Biochemist: We have a nanobody designed against a putative Se/S carrier protein-like domain-containing protein from Bacillota.

Target: MEQEYILSFSSFYKAAYAEDMLEESGIRSTMKKLPPELIRSCGTGLYLRSSDIEEVLRVLDNKQIVPLGVFRIKREGKNRKSYIRVR

Starting binder: QVQLVETGGGLVQPGGSLRLSCAASGFEVEFRPVGWARQVPGKGLEWVSYIDPDGDPNYQSSVKGRFTISRDNAKSTVYLQMNSLKPEDTAVYYCARPRFFFVDPLDLSDKFYWGQGTQVTVSS

Here is the predicted structure of the unmutated complex.
Amino acid sequence: MEQEYILSFSSFYKAAYAEDMLEESGIRSTMKKLPPELIRSCGTGLYLRSSDIEEVLRVLDNKQIVPLGVFRIKREGKNRKSYIRVR
Amino acid sequence: QVQLVETGGGLVQPGGSLRLSCAASGFEVEFRPVGWARQVPGKGLEWVSYIDPDGDPNYQSSVKGRFTISRDNAKSTVYLQMNSLKPEDTAVYYCARPRFFFVDPLDLSDKFYWGQGTQVTVSS
């Protein structure tokens, strides 16, 4: 089952580099502004859908990219979301 | 899915103006260089203009001063205002975005997302 995730990073350039590495590996992701509650330093993150987030994180780790946080999006109604930190 | 859709082409007289629009979806236009290339009859594909994530415009020398690129982030749209048009500006104009962030946006290789193009014809 595919789930929705947000990856946060310590800088804009790390997020951009991560997006490129995922694209090179055939994994689609999108740079977007983070929800305010997830911002630690950089306000931009990567949004993606995956049925195997561990594989996504392994691809990034092989390029020495470690996200600042990994969050699963839980939809709780038409316009309500919560975010569950999974790393 | 990244998608780019051009509108605004047409037939104009020399000295006239046209405004091209590129409606983008599947990404945020403020996070990627987005721009325009054109296929000129008999000359192949050449870049025209792009706007980088900072909002800084870039132009081919032959169009500098006549063309203005701009972006509306809320509408996910990139515009090319073309003034003082000349017959040599006749081409199919394509909206384009590099597939990767860390590439040369002037290198028109097969690593771009392309729109379907819009015809601009400058003729008396």
């Amino acid at each position: 089952m595919e789930q929705e995730y947000i990856l946060s990073f310590s800088s804009f350039y790390k997020a951009a580099y991560a997006e490129d590495m995922l694209e090179e590996s055939g994994i689609r992701s999108t740079m977007k502004k983070l929800p305010p509650e997830l911002i630690r330093s950089c306000g931009t993150g990567l949004y993606l859908r995956s049925s195997d987030i561990e594989e996504v994180l392994r691809v990034l780790d092989n390029k020495q990219i470690v996200p600042l946080g990994v969050f699963r999006i839980k939809r709780e109604g038409k316009n309500r979301k919560s975010y569950i930190r999974v790393r | 899915q990244v998608q780019l859709v051009e509108t605004g082409g047409g037939l104009v007289q020399p000295g006239g103006s046209l405004r091209l629009s590129c409606a983008a979806s599947g990404f945020e236009v403020e996070f990627r260089p987005v721009g325009w290339a054109r296929q000129v009859p008999g000359k192949g594909l050449e870049w025209v203009s792009y706007i980088d994530p900072d909002g800084d415009p870039n132009y081919q020398s032959s169009v500098k001063g006549r063309f203005t690129i701009s972006r509306d982030n809320a509408k996910s749209t990139v515009y090319l205002q073309m003034n003082s048009l000349k017959p040599e500006d006749t081409a199919v104009y394509y909206c384009a975005r590099p597939r990767f962030f860390f590439v040369d946006p002037l290198d028109l290789s097969d690593k771009f997302y392309w729109g379907q193009g819009t015809q601009v014809t400058v003729s008396s």

How does it sit?

Structural biologist: The structures and outcomes here all come from computational prediction, not measurement. Numbering runs sequentially along each chain. The binder's CDR3 lays Phe100, Phe101 and Phe102 along a target helix, while its Arg99 and Tyr113 reach target Glu23. In CDR1, Arg32 pairs with acidic residues on that helix, and Phe31 rests against target Phe12, Met31, Lys32 and Thr44. Each variant is compared with the parent, the best design so far.

Biochemist: Binder Phe102 lies against target Tyr13, Ala16 and Tyr17, with a backbone hydrogen bond to Asp20. How does Phe102Leu stack up against the parent?

Structural biologist: Far behind in predicted binding, with no reliable pose. Leucine is hydrophobic but probably cannot replace a flat ring beside two tyrosines.

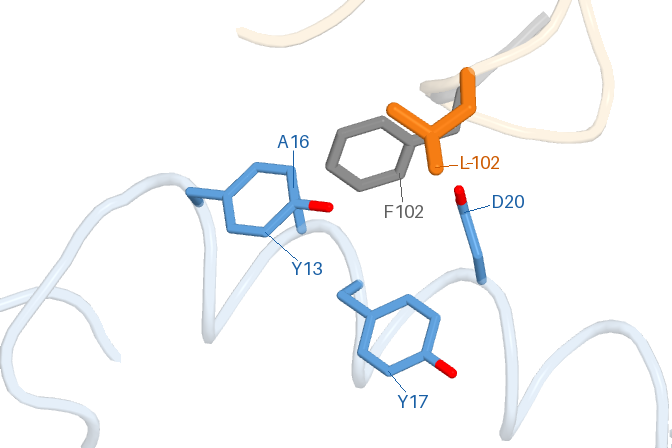
Phe102Leu with target Tyr13, Ala16, Tyr17 and Asp20, showing the old side chain in gray, the new in orange and target residues in blue. Each close-up shows one of several predicted models, with close polar atoms joined by dashes; a bond that most other predictions lack is treated as absent in the text.

Biochemist: Binder Phe101 contacts target Phe12, Tyr13 and Ala16, and also makes a backbone hydrogen bond to Asp20. If the parent acquires Phe101Asn, which way does modelled binding move?

Structural biologist: Sharply downward, and the binder's placement becomes uncertain. A small polar amide likely covers this hydrophobic patch poorly.

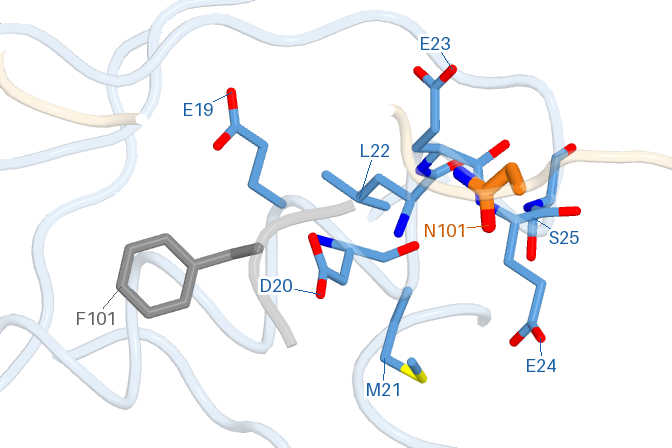
Phe101Asn laid onto the parent's pose, with target residues Glu19 through Ser25.

Biochemist: Back at the ring beside target Tyr13 and Tyr17, describe the change from Phe102Ile.

Structural biologist: Predicted affinity falls steeply, leaving no trustworthy pose. As with leucine, hydrophobicity alone seems insufficient.

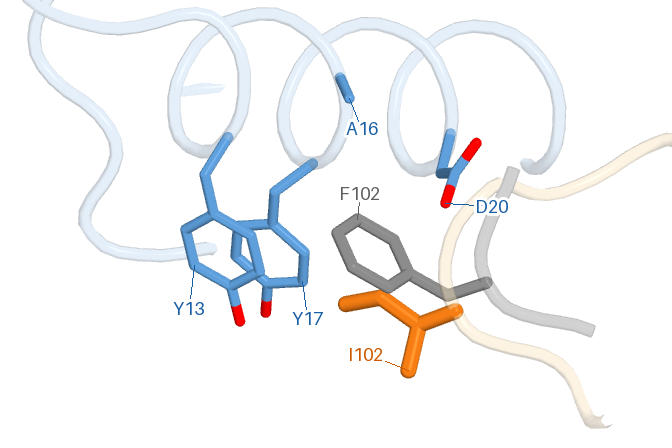
Phe102Ile with target Tyr13, Ala16, Tyr17 and Asp20.

Biochemist: Binder Arg32 forms salt bridges with target Glu19 and Asp20. Any benefit from Arg32Tyr?

Structural biologist: None; it is a major predicted liability. The new contacts cannot be assigned, but neutral tyrosine presumably cannot replace the charge pairing.

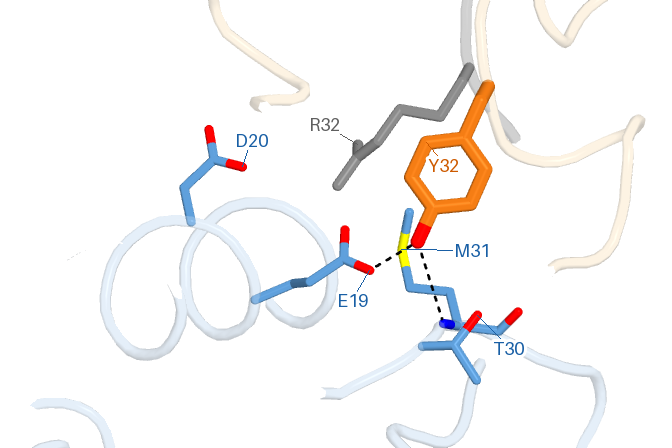
Arg32Tyr with target Glu19, Asp20, Thr30 and Met31.

Biochemist: If Arg32Asn replaces that same salt-bridging arginine, is the complex expected to be more or less stable?

Structural biologist: Much less stable, again without a dependable pose. Both a large and a small neutral residue fall short, suggesting that positive charge matters, perhaps along with reach.

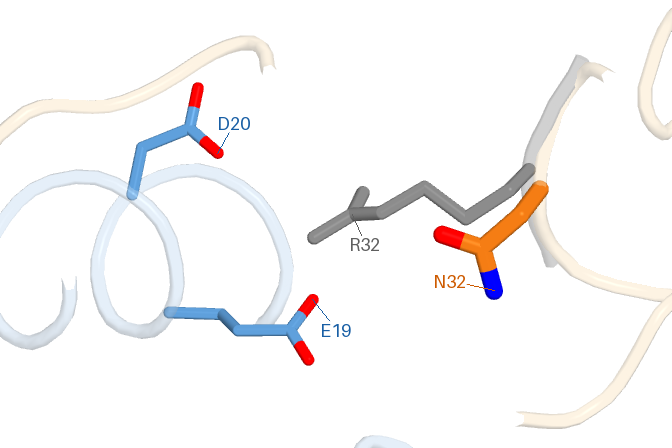
Arg32Asn laid onto the parent's pose, with target Glu19 and Asp20.

Biochemist: Binder Val103, in CDR3, has no consistent target contact. Is binding predicted to be preserved, improved or reduced by Val103Ala?

Structural biologist: Improved, so this variant becomes the parent. Alanine makes no lasting contact either, so contacts don't explain the gain. A smaller side chain might help the neighboring phenylalanines settle.

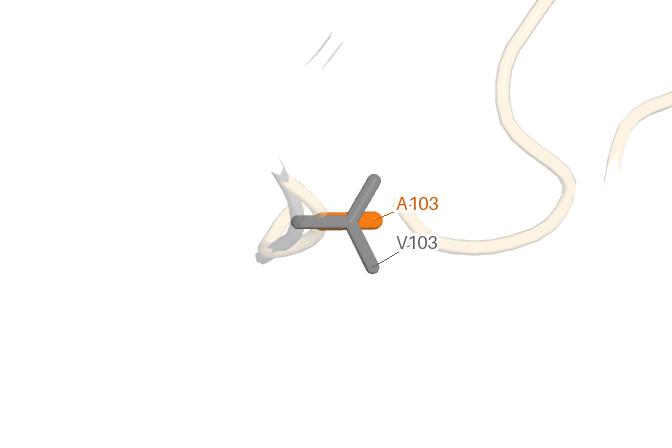
Val103Ala, with no target residue near enough to draw.

Biochemist: Binder Glu28, in CDR1, grazes target Met31 and Lys32. How does Glu28Asp compare with the parent?

Structural biologist: Behind it in predicted binding. Aspartate brushes only Met31, and binder Phe31 loses its contact with target Thr44. The shorter acid may reach the lysine less well and shift the loop.

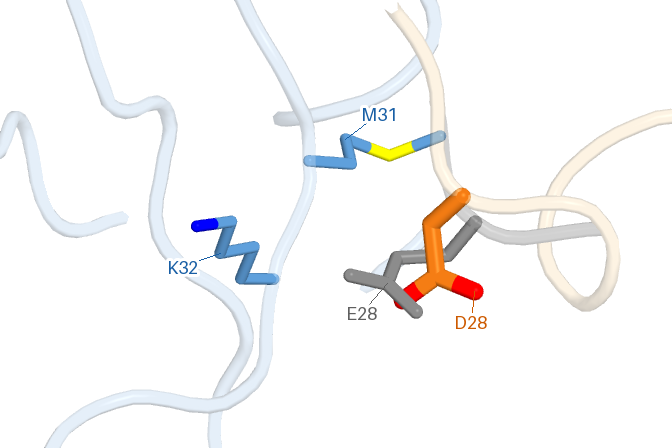
Glu28Asp with target Met31 and Lys32.

Biochemist: Binder Tyr113 hydrogen-bonds to target Glu23. Suppose the parent takes Tyr113Trp: where does modelled binding go?

Structural biologist: Probably nowhere, and the parent stays. Tryptophan only skims Glu23, which suggests the hydrogen bond contributes little.

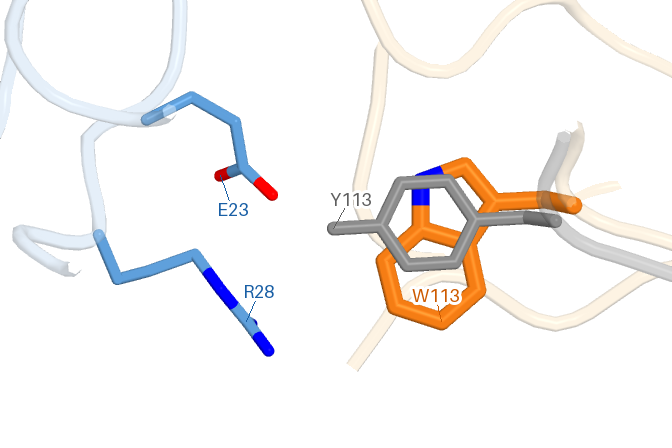
Tyr113Trp with target Glu23 and Arg28.

Biochemist: Binder Gly26, in CDR1, just reaches target Thr30. Describe the effect of Gly26Arg.

Structural biologist: Predicted affinity holds steady, so glycine remains. Arginine has the same marginal contact, and its bulk probably points into solvent.

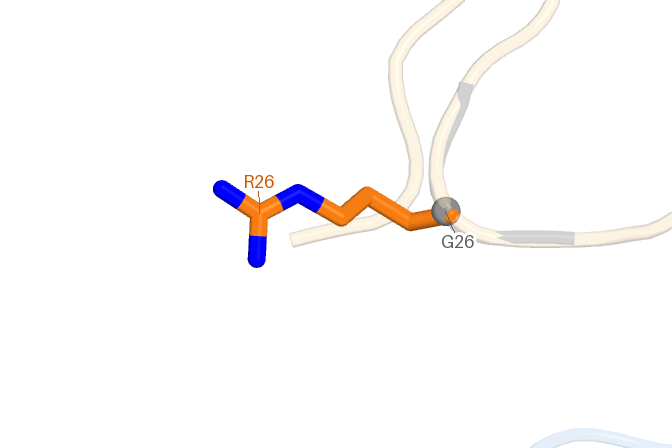
Gly26Arg, with no target residue near enough to draw.

Biochemist: Binder Phe100 rests on target Asp20, Glu23 and Glu24. Any advantage from Phe100Leu?

Structural biologist: No predicted benefit or harm, so it isn't adopted. Leucine covers the same residues. Lying against the carbon portions of these acidic side chains apparently needs no ring.

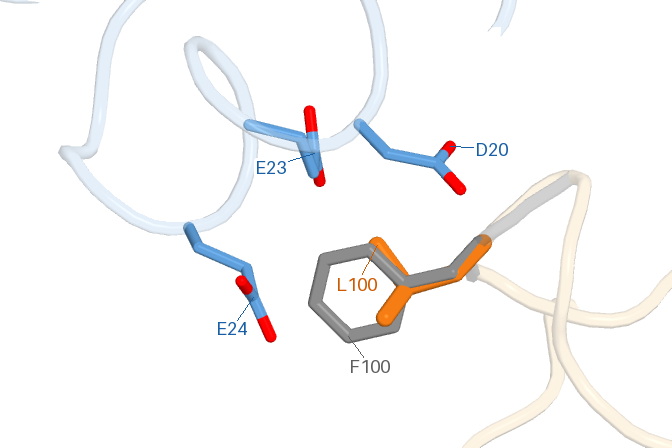
Phe100Leu with target Asp20, Glu23 and Glu24.

Biochemist: Binder Leu106, in CDR3, makes no persistent target contact. With Leu106Arg, is the modelled complex more or less stable?

Structural biologist: More stable, and the substitution joins Val103Ala in the parent. Arginine finds no regular partner either. Its charge may suit the acidic target surface from a distance, but that is conjecture.

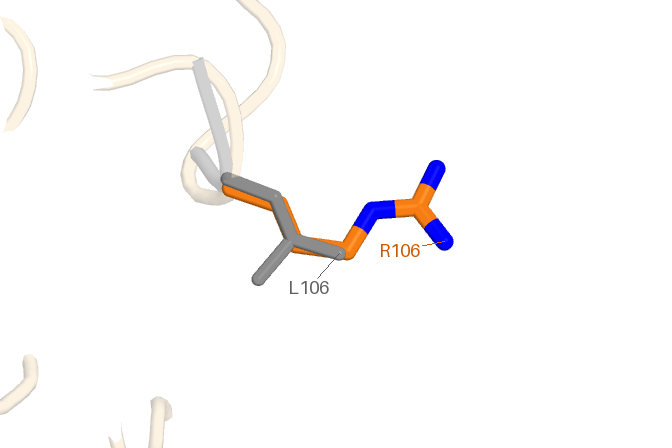
Leu106Arg, with no target residue near enough to draw.

Biochemist: Return to the ring over target Asp20, Glu23 and Glu24. Does Phe100Tyr preserve, improve or reduce predicted binding?

Structural biologist: It preserves it, and the parent is unchanged. Tyrosine keeps those contacts, although binder Arg99 loses a hydrogen bond to the backbone of target Glu23. There seems to be room for the hydroxyl, but no net reward.

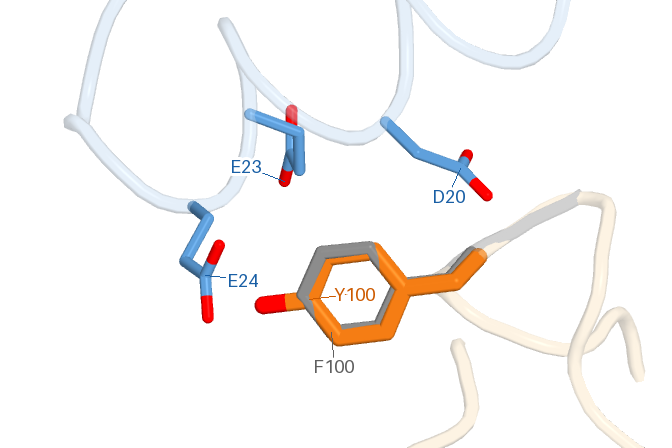
Phe100Tyr with target Asp20, Glu23 and Glu24.

Biochemist: Tyr113His replaces the binder tyrosine that hydrogen-bonds to target Glu23. How does it rank against the parent?

Structural biologist: Ahead in predicted binding, and it is carried forward. Histidine has no sustained target contact, reinforcing the idea that this bond is dispensable. Contacts don't account for the gain, though a smaller ring may suit the loop's base better than tyrosine or tryptophan.

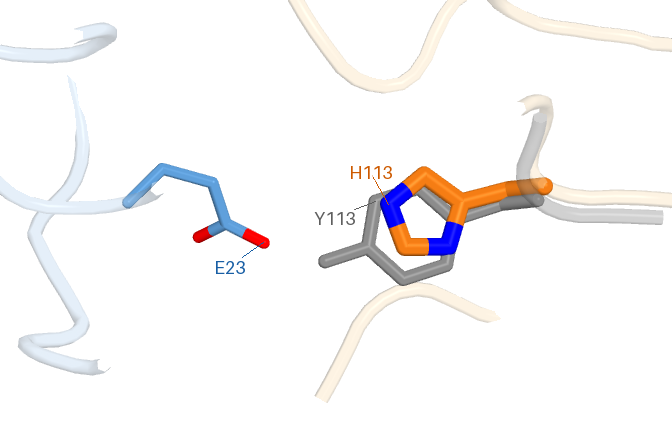
Tyr113His with target Glu23.

Biochemist: Binder Arg99 lies against target Glu23 and forms a salt bridge with it. If the parent acquires Arg99Ser, which way does computed binding move?

Structural biologist: Far downward. Serine hardly reaches Glu23, and binder Phe31 loses its contact with target Thr44. Arginine's length and charge probably anchor the binder here.

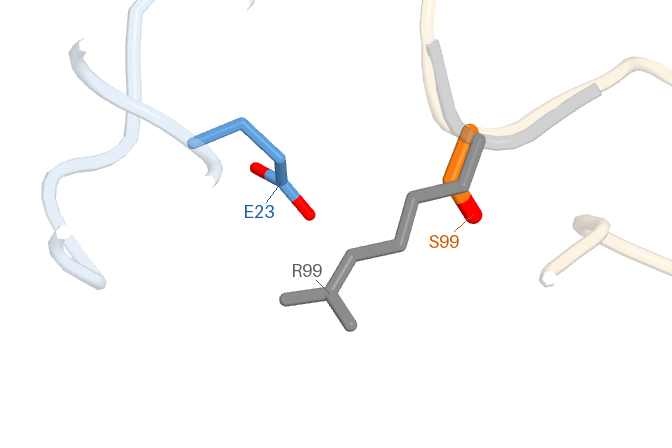
Arg99Ser with target Glu23.

Biochemist: Describe what follows from Phe102Asn, at the ring contacting target Tyr13, Ala16 and Tyr17.

Structural biologist: Predicted affinity drops heavily, and no convincing pose emerges. Asparagine, leucine and isoleucine all retain the backbone group that could bond to target Asp20, so the missing ring is the likely common cause.

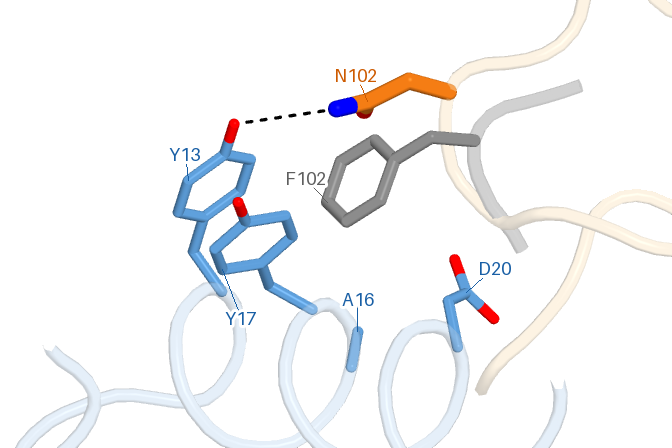
Phe102Asn with target Tyr13, Ala16, Tyr17 and Asp20.

Biochemist: Any benefit from Phe100Trp, where phenylalanine covers target Asp20, Glu23 and Glu24?

Structural biologist: None; the predicted penalty is large. Tryptophan keeps Asp20 and Glu24 but loses Glu23, while binder Phe102 loses its packing against target Ala16 and its backbone bond to Asp20. Since leucine and tyrosine are tolerated, the bulkier double ring probably displaces the loop.

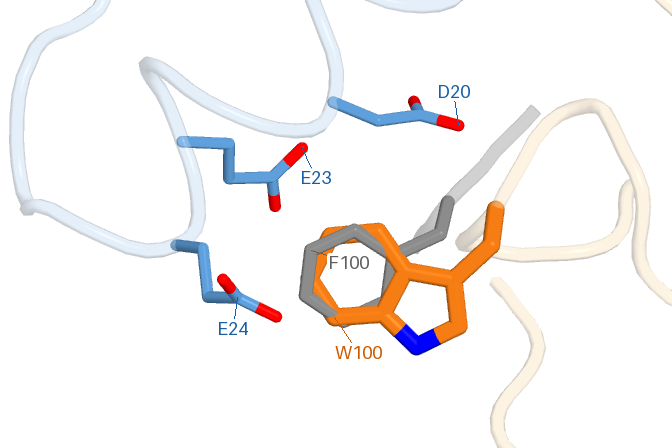
Phe100Trp with target Asp20, Glu23 and Glu24.

Biochemist: Which design comes out best overall?

Structural biologist: Val103Ala + Leu106Arg + Tyr113His. It ranks far above the start in predicted binding, with moderate confidence in its modelled interface.

Final binder: QVQLVETGGGLVQPGGSLRLSCAASGFEVEFRPVGWARQVPGKGLEWVSYIDPDGDPNYQSSVKGRFTISRDNAKSTVYLQMNSLKPEDTAVYYCARPRFFFADPRDLSDKFHWGQGTQVTVSS

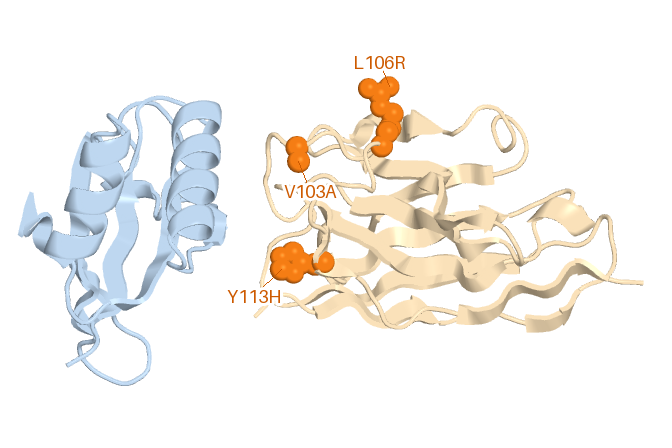
The final complex, with the target pale blue, the binder pale orange and the side chains from Val103Ala + Leu106Arg + Tyr113His as orange spheres.

Biochemist: So what does this target want from a binder?

Structural biologist: The predictions favor phenylalanines at binder positions 101 and 102, covering target Phe12, Tyr13, Ala16 and Tyr17 while the backbone bonds to Asp20. They favor arginine at binder position 32 for target Glu19 and Asp20, and at 99 for target Glu23. Binder Phe31 adds packing against the target's strands, though no variant tests it, and nearby Glu28 is preferred to aspartate. Position 100 accepts phenylalanine, leucine or tyrosine.

They argue against tryptophan at 100, neutral replacements for either salt-bridging arginine, and removing the rings at 101 or 102. With that core intact, they favor Ala103, Arg106 and His113 in the binder's CDR3, none of which consistently touches the target.